A protein surface made largely of β-strands and short loops poses a mixed chemical problem for a binder. Aliphatic side chains need covering, while the charges and backbone groups among them need polar partners if they are to give up their water. The site considered here is such a surface, on a ferrous iron transporter FeoA-like domain-containing protein from Verrucomicrobiota, and the binder is an antibody Fv. All structures and effects on binding are computed estimates, presumably reasonable, and none has been measured.

The target sequence is: MLPVIPKLTLSTAKCGEQLRVRHICPDCPHCVRLRELGFRDHVVVRKIADGAAVICLLMGTRLALGRELCDHVEVERFAA

The starting design is: VH: DVQLQESGPSLVKPSQTLSLTCSVTGDSIKDGIWSWIRKFPGNRLEYMGYVYDEEITFYNPSLKSRISITRDTSKNQYYLDLNSVTTEDTATYYCANDNLDYWGQGTLVTVSA VL: DIVLTQSPATLSVTPGNSVSLSCRASQSINRVLHWYQQKSHESPRLLIKFASTLLSGIPSRFSGSGSGTDFTLSINSVETEDFGMYFCQQTYDELDTFGGGTKLEIK

The two are predicted to dock like this:
């Protein structure tokens, strides 16, 4: 079995990176919560810190996210 | 309604550590991000940093070797320690929540010999 | 650091007249600019977030505009309770910074 290429999520991204949200699943309860917090496809988020929670700046709003939510935020690196 | 109140000494001598407490009522600090801001004479505001928990903090790079922000969830309090103060650290110190929409009343700390 | 430059430093106005306060950022911060009011012996109060979104309970005579580097706070028909300091703040970068403030005083 060949290894699956891992997708980049807010959980796996490095701190300090500028990221763009690629995908938020439309139907799951975690993704409903993420949309309530302001996550949408193509918004910019910066990962600040990683520990018991992930601290990020979502369009200038500081958020502390539980790690289970971060696994559902697929992102891509935002090239300078 | 969330309320924040600063407490601590109003006078600190140069080279000492400035230590302040923020007491939070109306909500638990456990899952929030909690900030310190100061306002110098002449009305310049400076964001000092925040604490989330024992591992996750942020400090203004201009202060990073001198500042520590900690919390005690059992007391619902968080703290500022600023080491090796000089007269340039004289300011009104505010605690505030993560998006700065709830602020304490502020406490003036004078650094003087 | 992102530097915010507010102008003018002091603005004298007769109640009933309208004013505009300027905040200029040293780099583009999109719309991630917030406005605060601080009256004597009080803590800052958030008026407007994200350049133009008025917080609940703030009088509609306050409005904000701008994007990129140039931002404006407008007060239509200034009332006596509006005198005090006004600060802009950016949260675009991980380090928040504030402008130097504009003092609004009675003419």
């Amino acid at each position: 079995m060949l290894p699956v290429i891992p997708k980049l999520t807010l959980s796996t991204a490095k701190c300090g990176e500028q990221l763009r949200v690629r995908h938020i699943c439309p139907d799951c309860p975690h993704c409903v919560r993420l949309r309530e917090l302001g996550f949408r496809d193509h918004v910019v988020v910066r990962k600040i810190a990683d520990g018991a929670a992930v601290i990020c700046l979502l369009m200038g709003t500081r958020l502390a996210l539980g790690r289970e939510l971060c696994d559902h935020v697929e992102v891509e690196r935002f090239a300078a | 309604d969330v309320q924040l109140q600063e407490s601590g000494p109003s006078l600190v001598k140069p080279s000492q550590t400035l230590s302040l407490t923020c007491s939070v009522t109306g909500d638990s600090i456990k899952d929030g991000i909690w900030s310190w801001i100061r306002k110098f004479p002449g009305n310049r505001l400076e964001y000092m940093g925040y604490v989330y928990d024992e591992e996750i903090t942020f400090y203004n790079p201009s202060l990073k070797s001198r500042i520590s922000i900690t919390r005690d969830t059992s007391k619902n309090q968080y703290y500022l320690d600023l080491n090796s103060v000089t007269t340039e650290d004289t300011a009104t110190y505010y605690c505030a929540n993560d998006n700065l929409d709830y602020w304490g009343q502020g406490t003036l700390v004078t650094v003087s010999a | 650091d992102i530097v915010l430059t507010q102008s003018p430093a002091t603005l004298s106005v007769t109640p009933g007249n309208s004013v505009s306060l300027s905040c200029r950022a040293s780099q583009s911060i999109n719309r991630v600019l917030h406005w605060y009011q601080q009256k004597s012996h009080e803590s800052p109060r958030l008026l407007i977030k994200f350049a133009s979104t008025l917080l609940s309970g703030i009088p509609s005579r306050f409005s904000g505009s701008g994007s990129g580097t140039d931002f404006t706070l407008s007060i239509n028909s200034v009332e006596t309770e509006d005198f005090g300091m006004y600060f802009c703040q950016q949260t675009y970068d991980e380090l928040d910074t504030f402008g130097g403030g504009t003092k609004l005083e009675i003419k």

Residues are numbered sequentially along each chain, without an antibody numbering scheme. Binder residues carry the label VH or VL, and all others belong to the target.

In the starting model, VH Ile33, Tyr52 and Ile56 cover a nonpolar patch formed by Ala53, Ile55 and Ala64. Nearby, Arg62 lies against VH Tyr50, receives a hydrogen bond from the main chain of VH Asp98 and forms a salt bridge with VL Asp96. VL Val32 and Thr91 meet the loop at Gly60, and VL Glu94 rests on Ile48. Each round edits the best design so far, initially this one, and is judged against it.

Round 1 introduces VH Y50D in CDR-H2, where the tyrosine lies against Arg62. Following this edit, the complex shows severely impaired predicted binding, and no reliable pose emerges. Although aspartate complements arginine in charge, it probably cannot replace the broad face of a ring, and it adds an acid to a region that already has two.

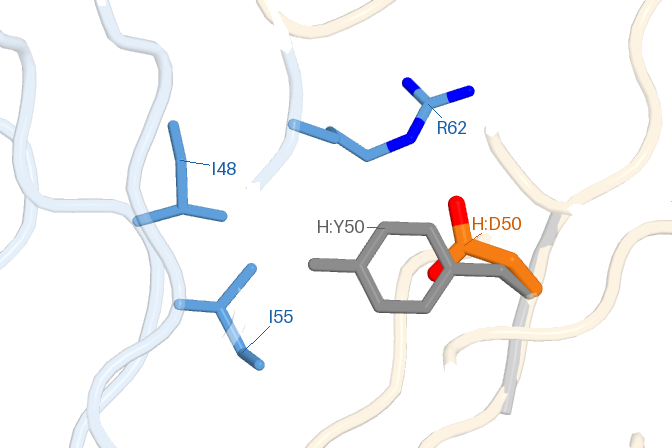
VH Y50D is overlaid on the earlier pose near Ile48, Ile55 and Arg62, with the old side chain gray, the new one orange and target residues blue. In every panel, a dashed line is a polar contact in that particular model; some don't hold up in repeat predictions, and the text doesn't count them.

Round 2 makes VL T91Q in CDR-L3, replacing a threonine that hydrogen-bonds to the backbone of Gly60. The variant is predicted to underperform the best design so far by a wide margin, and its placement on the target becomes uncertain. A glycine loop allows a close approach, so the longer glutamine may overshoot a partner that a short hydroxyl side chain reaches well.

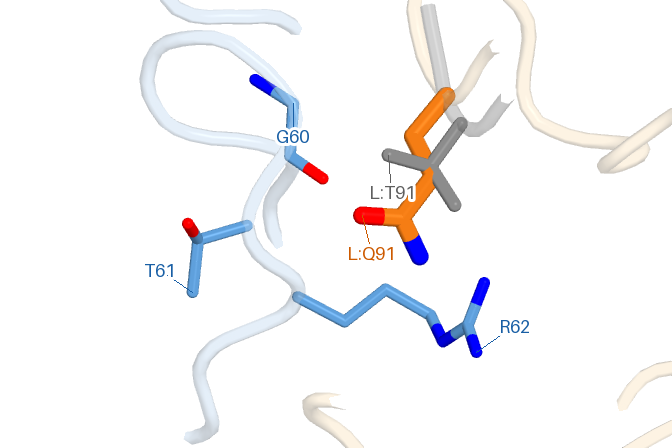
VL T91Q is shown with Gly60, Thr61 and Arg62.

Round 3 tests VL D93E, at a CDR-L3 aspartate that only grazes Arg46 and Leu57. With this edit, computed affinity stays about where it was, and the starting design is retained. Glutamate grazes the same residues, and a peripheral position plausibly has room for either acid. Elsewhere, VH Ile33 gains contact with Leu63 and the main chain of VL Glu94 bonds to Arg62, without evident benefit.

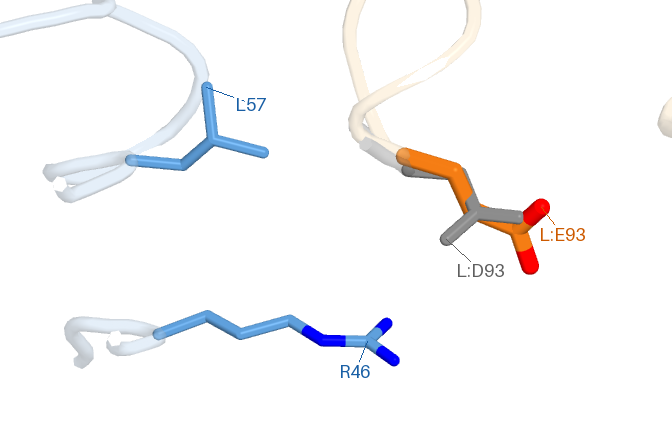
VL D93E is shown with Arg46 and Leu57.

Round 4 combines VH Y52F/I56F in CDR-H2. The tyrosine covers Ala53, Ile55 and Ala64, and the isoleucine covers Gly51, Ala53 and Ile55. Against the best design so far, the variant loses heavily on predicted affinity, and it cannot be docked with confidence. A second ring may crowd this patch, or the missing hydroxyl may matter; the paired edits do not separate these explanations.

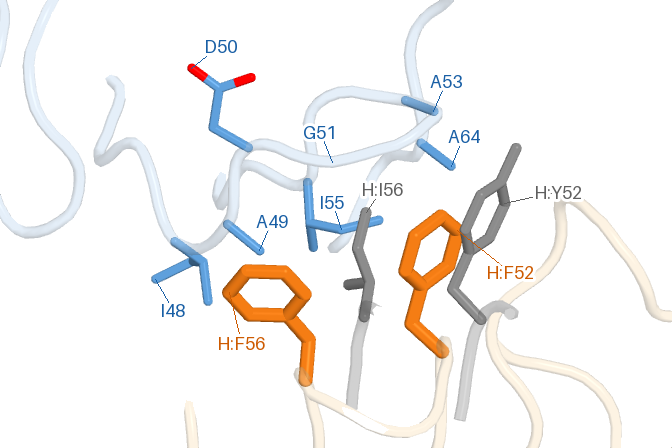
VH Y52F/I56F is shown beside the target segment from Ile48 to Gly51, with Ala53, Ile55 and Ala64.

Round 5 changes the same two residues over the Ile55 patch, this time as VH Y52I/I56L. The variant is expected to bind far worse, and again no dependable pose is found. Both replacements are hydrophobic, which suggests that the patch asks for a particular shape as well as nonpolar character. The starting design remains the reference.

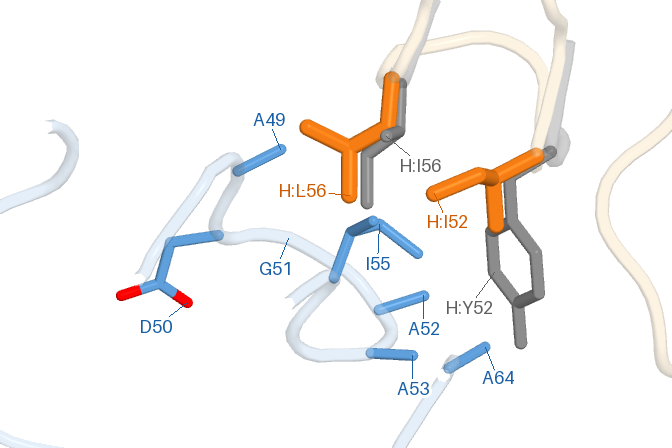
VH Y52I/I56L is overlaid on the earlier pose near Gly51, Ala53, Ile55 and Ala64.

Round 6 introduces VL R31G/T91S. VL Arg31, in CDR-L1, has no lasting contact with the target, whereas VL Thr91 bonds to the Gly60 backbone. Predicted affinity increases greatly, and both edits are carried forward. The serine preserves the hydrogen bond, and the glycine makes no steady contact. VH Asn99 now lies against Arg62, and the two additional contacts seen in round 3 reappear. Removing a methyl group may let the Gly60 loop settle closer, while removing an arginine may ease repulsion from a site with arginines of its own, but neither edit can be credited alone.

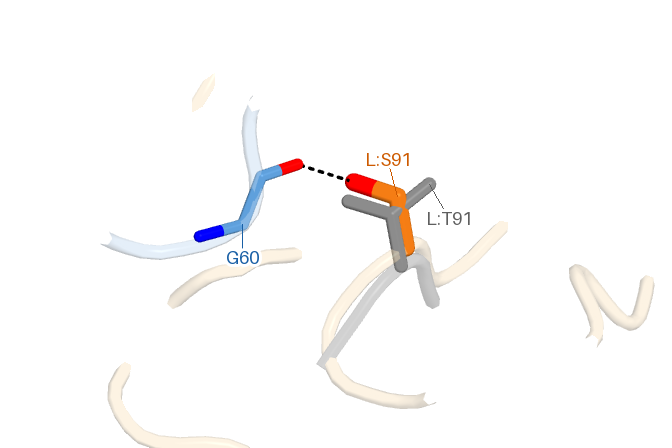
VL T91S is shown with Gly60.

Round 7 makes VH N99H in CDR-H3, where the asparagine rests on Arg62 and hydrogen-bonds to its backbone. Following the edit, modelled binding is badly impaired, and the complex has no well-defined arrangement. Histidine can also donate a hydrogen bond, but its bulkier ring probably fits poorly so near the target's main chain.

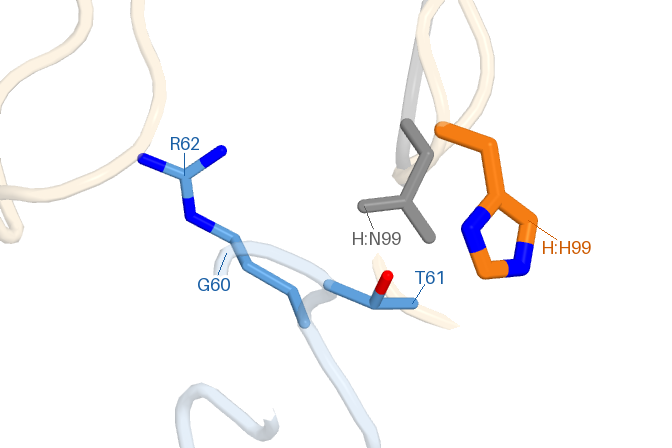
VH N99H is shown with Gly60, Thr61 and Arg62.

Round 8 tests VH D98E at the neighbouring aspartate, whose main chain bonds to Arg62. In the prediction, the variant performs like the best design so far, and it is not adopted. The hydrogen bond persists. Because it comes from the binder's backbone and the charge is conserved, an extra methylene presumably makes little difference.

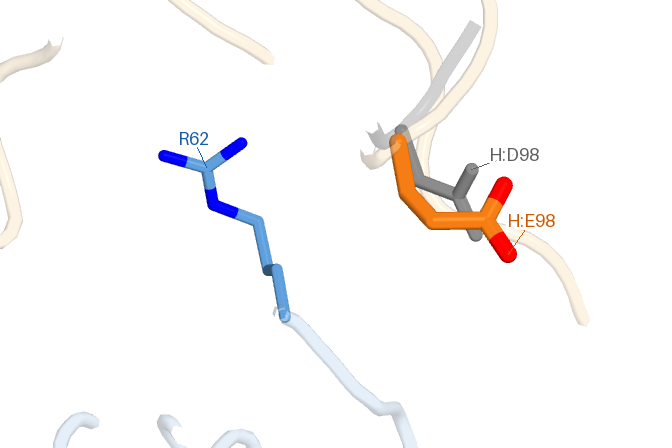
VH D98E is shown with Arg62.

Round 9 pairs VH Y52F with VL N30S. The tyrosine sits on Ala53, Ile55 and Ala64, while the CDR-L1 asparagine just brushes Met59. With these edits, predicted affinity falls. Phenylalanine covers the same three residues, but the serine has no steady contact, and the main-chain bond from VL Glu94 to Arg62 disappears. The ring thus seems sufficient for the packing, and the cost could lie in the lost hydroxyl, the VL edit or both.

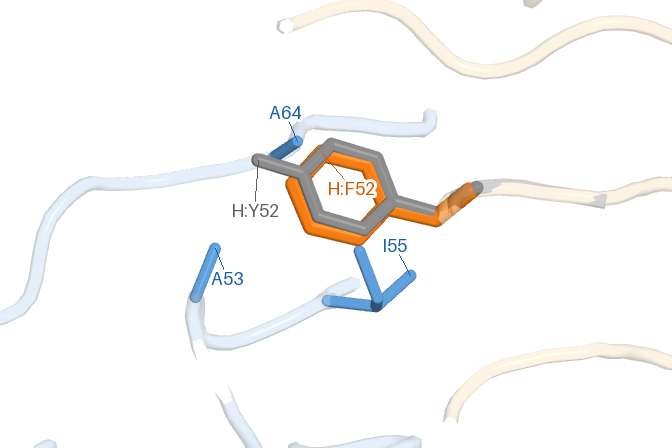
VH Y52F is shown with Ala53, Ile55 and Ala64.

Round 10 introduces VH D98W/N99Q, replacing both CDR-H3 residues that hydrogen-bond to Arg62. Against the best design so far, this variant loses by a large margin on computed affinity and yields no trustworthy pose. Both side chains grow and an acid is removed, so crowding and poorer charge complementarity around Arg62 are each plausible causes.

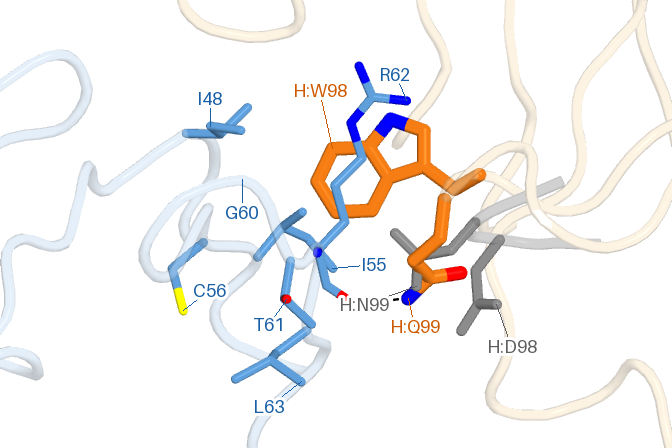
VH D98W/N99Q is shown with Ile48, Ile55 and the segment from Gly60 to Leu63.

Round 11 combines VH Y50G/D98S, at the ring that lies against Arg62 and the aspartate whose main chain bonds to it. The variant is predicted to bind worse. The glycine makes no lasting contact and the serine only skims Arg62, while VH Ile33 loses Leu63 and VH Asn99 no longer packs against Arg62. New contacts form, from VH Phe58 to Ile48 and Ile55 and from VL Glu94 to Arg46, but they apparently do not compensate for the looser enclosure of Arg62.

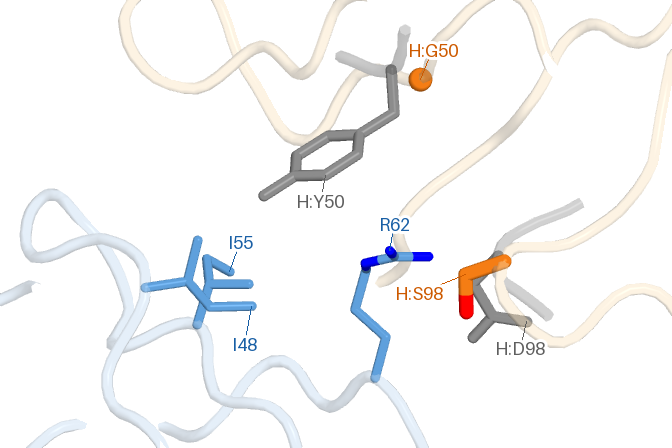
VH Y50G/D98S is shown with Ile48, Ile55 and Arg62.

Round 12 makes VL Y92D, at a CDR-L3 tyrosine in marginal contact with Leu57. Computed affinity, with the best design so far as reference, increases, and the edit is carried forward. The aspartate is just as marginal against Leu57, so its direct contacts do not explain the gain. Additional negative charge may suit a surface that carries Arg46 and Arg62.

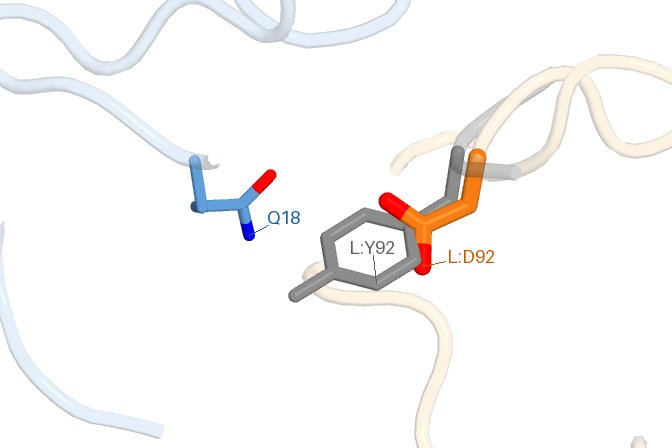
VL Y92D is shown with Gln18 of the target.

Round 13 tests VH N99D. The asparagine now packs against both Thr61 and Arg62 and retains its bond to the Arg62 backbone. Following the edit, the complex shows greatly impaired binding in the model. The aspartate keeps only a faint contact with Thr61. It is nearly the same size as asparagine but lacks the amide NH₂, so the likely problem is a carboxylate placed where the target's backbone needs a hydrogen-bond donor.

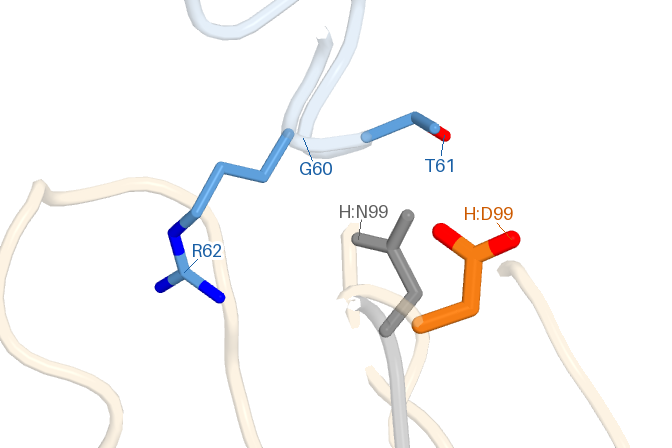
VH N99D is shown with Gly60, Thr61 and Arg62.

Round 14 introduces VH I33L in CDR-H1, where the isoleucine spans Ile55, Arg62, Leu63 and Ala64. The variant is expected to perform about as well as the best design so far, which is kept. Leucine touches only Ile55 and Arg62, while VH Tyr47 comes into contact with Arg62. An aliphatic residue of the same volume seems adequate here, perhaps helped by this rearrangement.

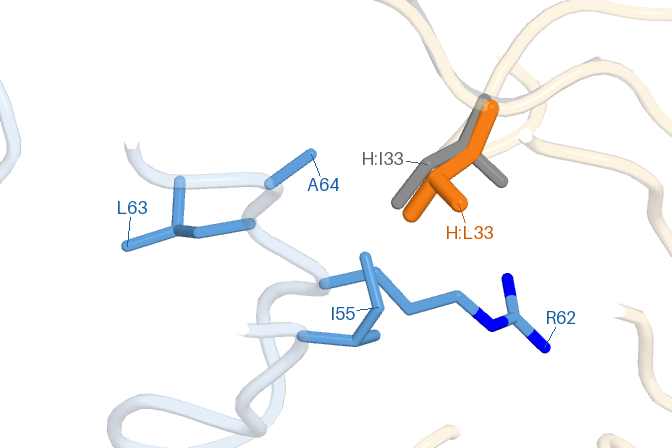
VH I33L is shown with Ile55, Arg62, Leu63 and Ala64.

Round 15 combines VL F50Y/E94W. The CDR-L2 phenylalanine lightly touches Met59 and Thr61, and the glutamate rests on Ile48 while its main chain bonds to Arg62. With this pair, predicted affinity falls steeply. Yet the tyrosine forms hydrogen bonds to Thr61 and the Met59 backbone, and the tryptophan keeps the glutamate's contacts and adds Gly16. VH Asn99, however, loses its packing against Arg62. That disturbance, or the removal of an acid, may outweigh the new contacts, although the responsible edit cannot be identified.

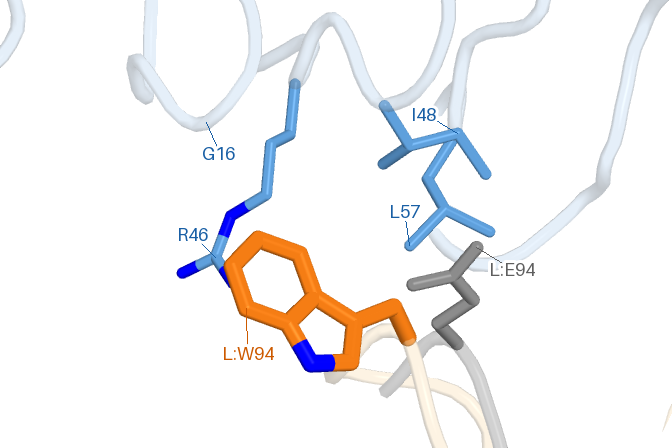
VL E94W is shown with Gly16, Arg46, Ile48 and Leu57.

Round 16 makes VH N99Q alone, lengthening the side chain that lies against Thr61 and Arg62 and bonds to the Arg62 backbone. Against the best design so far, the variant loses heavily on modelled affinity. Glutamine preserves the hydrogen bond but gives up the packing on both residues. Together with the histidine and aspartate variants, this suggests that the position needs both the amide and the short reach of asparagine.

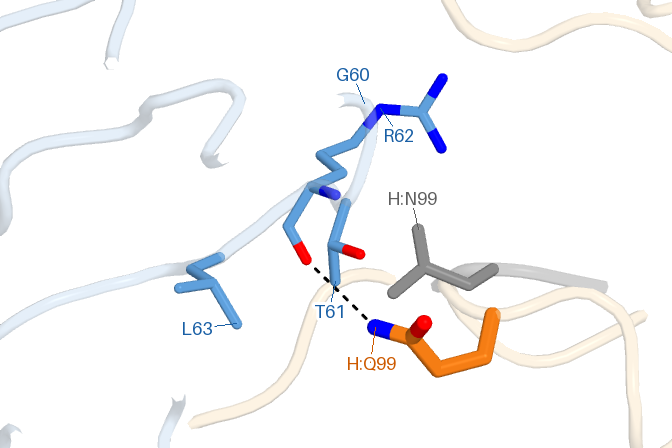
VH N99Q is shown with Gly60, Thr61, Arg62 and Leu63.

The best design overall comes from round 12 and carries VL R31G/T91S/Y92D, with VH unchanged. It is predicted to bind far better than the starting design, and its interface is modelled with moderate confidence.

Its sequence is: VH: DVQLQESGPSLVKPSQTLSLTCSVTGDSIKDGIWSWIRKFPGNRLEYMGYVYDEEITFYNPSLKSRISITRDTSKNQYYLDLNSVTTEDTATYYCANDNLDYWGQGTLVTVSA VL: DIVLTQSPATLSVTPGNSVSLSCRASQSINGVLHWYQQKSHESPRLLIKFASTLLSGIPSRFSGSGSGTDFTLSINSVETEDFGMYFCQQSDDELDTFGGGTKLEIK

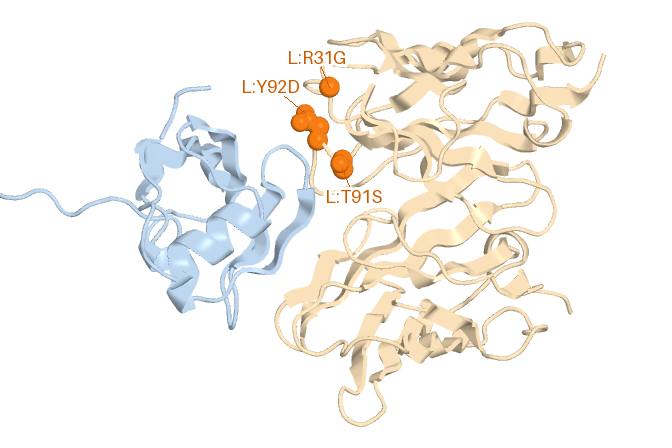
The final complex is shown with the target pale blue, the binder pale orange and the side chains that differ from the start as orange spheres.

For this target, the predictions favor a binder that closely encloses Arg62. That enclosure uses an aromatic ring at VH 50, either acid at VH 98 and, most strictly, asparagine at VH 99, along with the untested salt bridge from VL Asp96. The patch around Ile55 is best served by VH Tyr52 and Ile56, with isoleucine or leucine at VH 33. The Gly60 loop favors a short hydroxyl side chain at VL 91, the best combination being serine there with glycine at VL 31. Acids suit the edge of the site at VL 92 to 94, where VL Asp93 forms a salt bridge with Arg46 in the final model.

The predictions disfavor longer side chains against the backbone from Gly60 to Arg62, an acid in place of the ring at VH 50 or the amide at VH 99, and reshaping of the pair at VH 52 and 56. They also give little reward for new contacts gained while the fit around Arg62 loosens.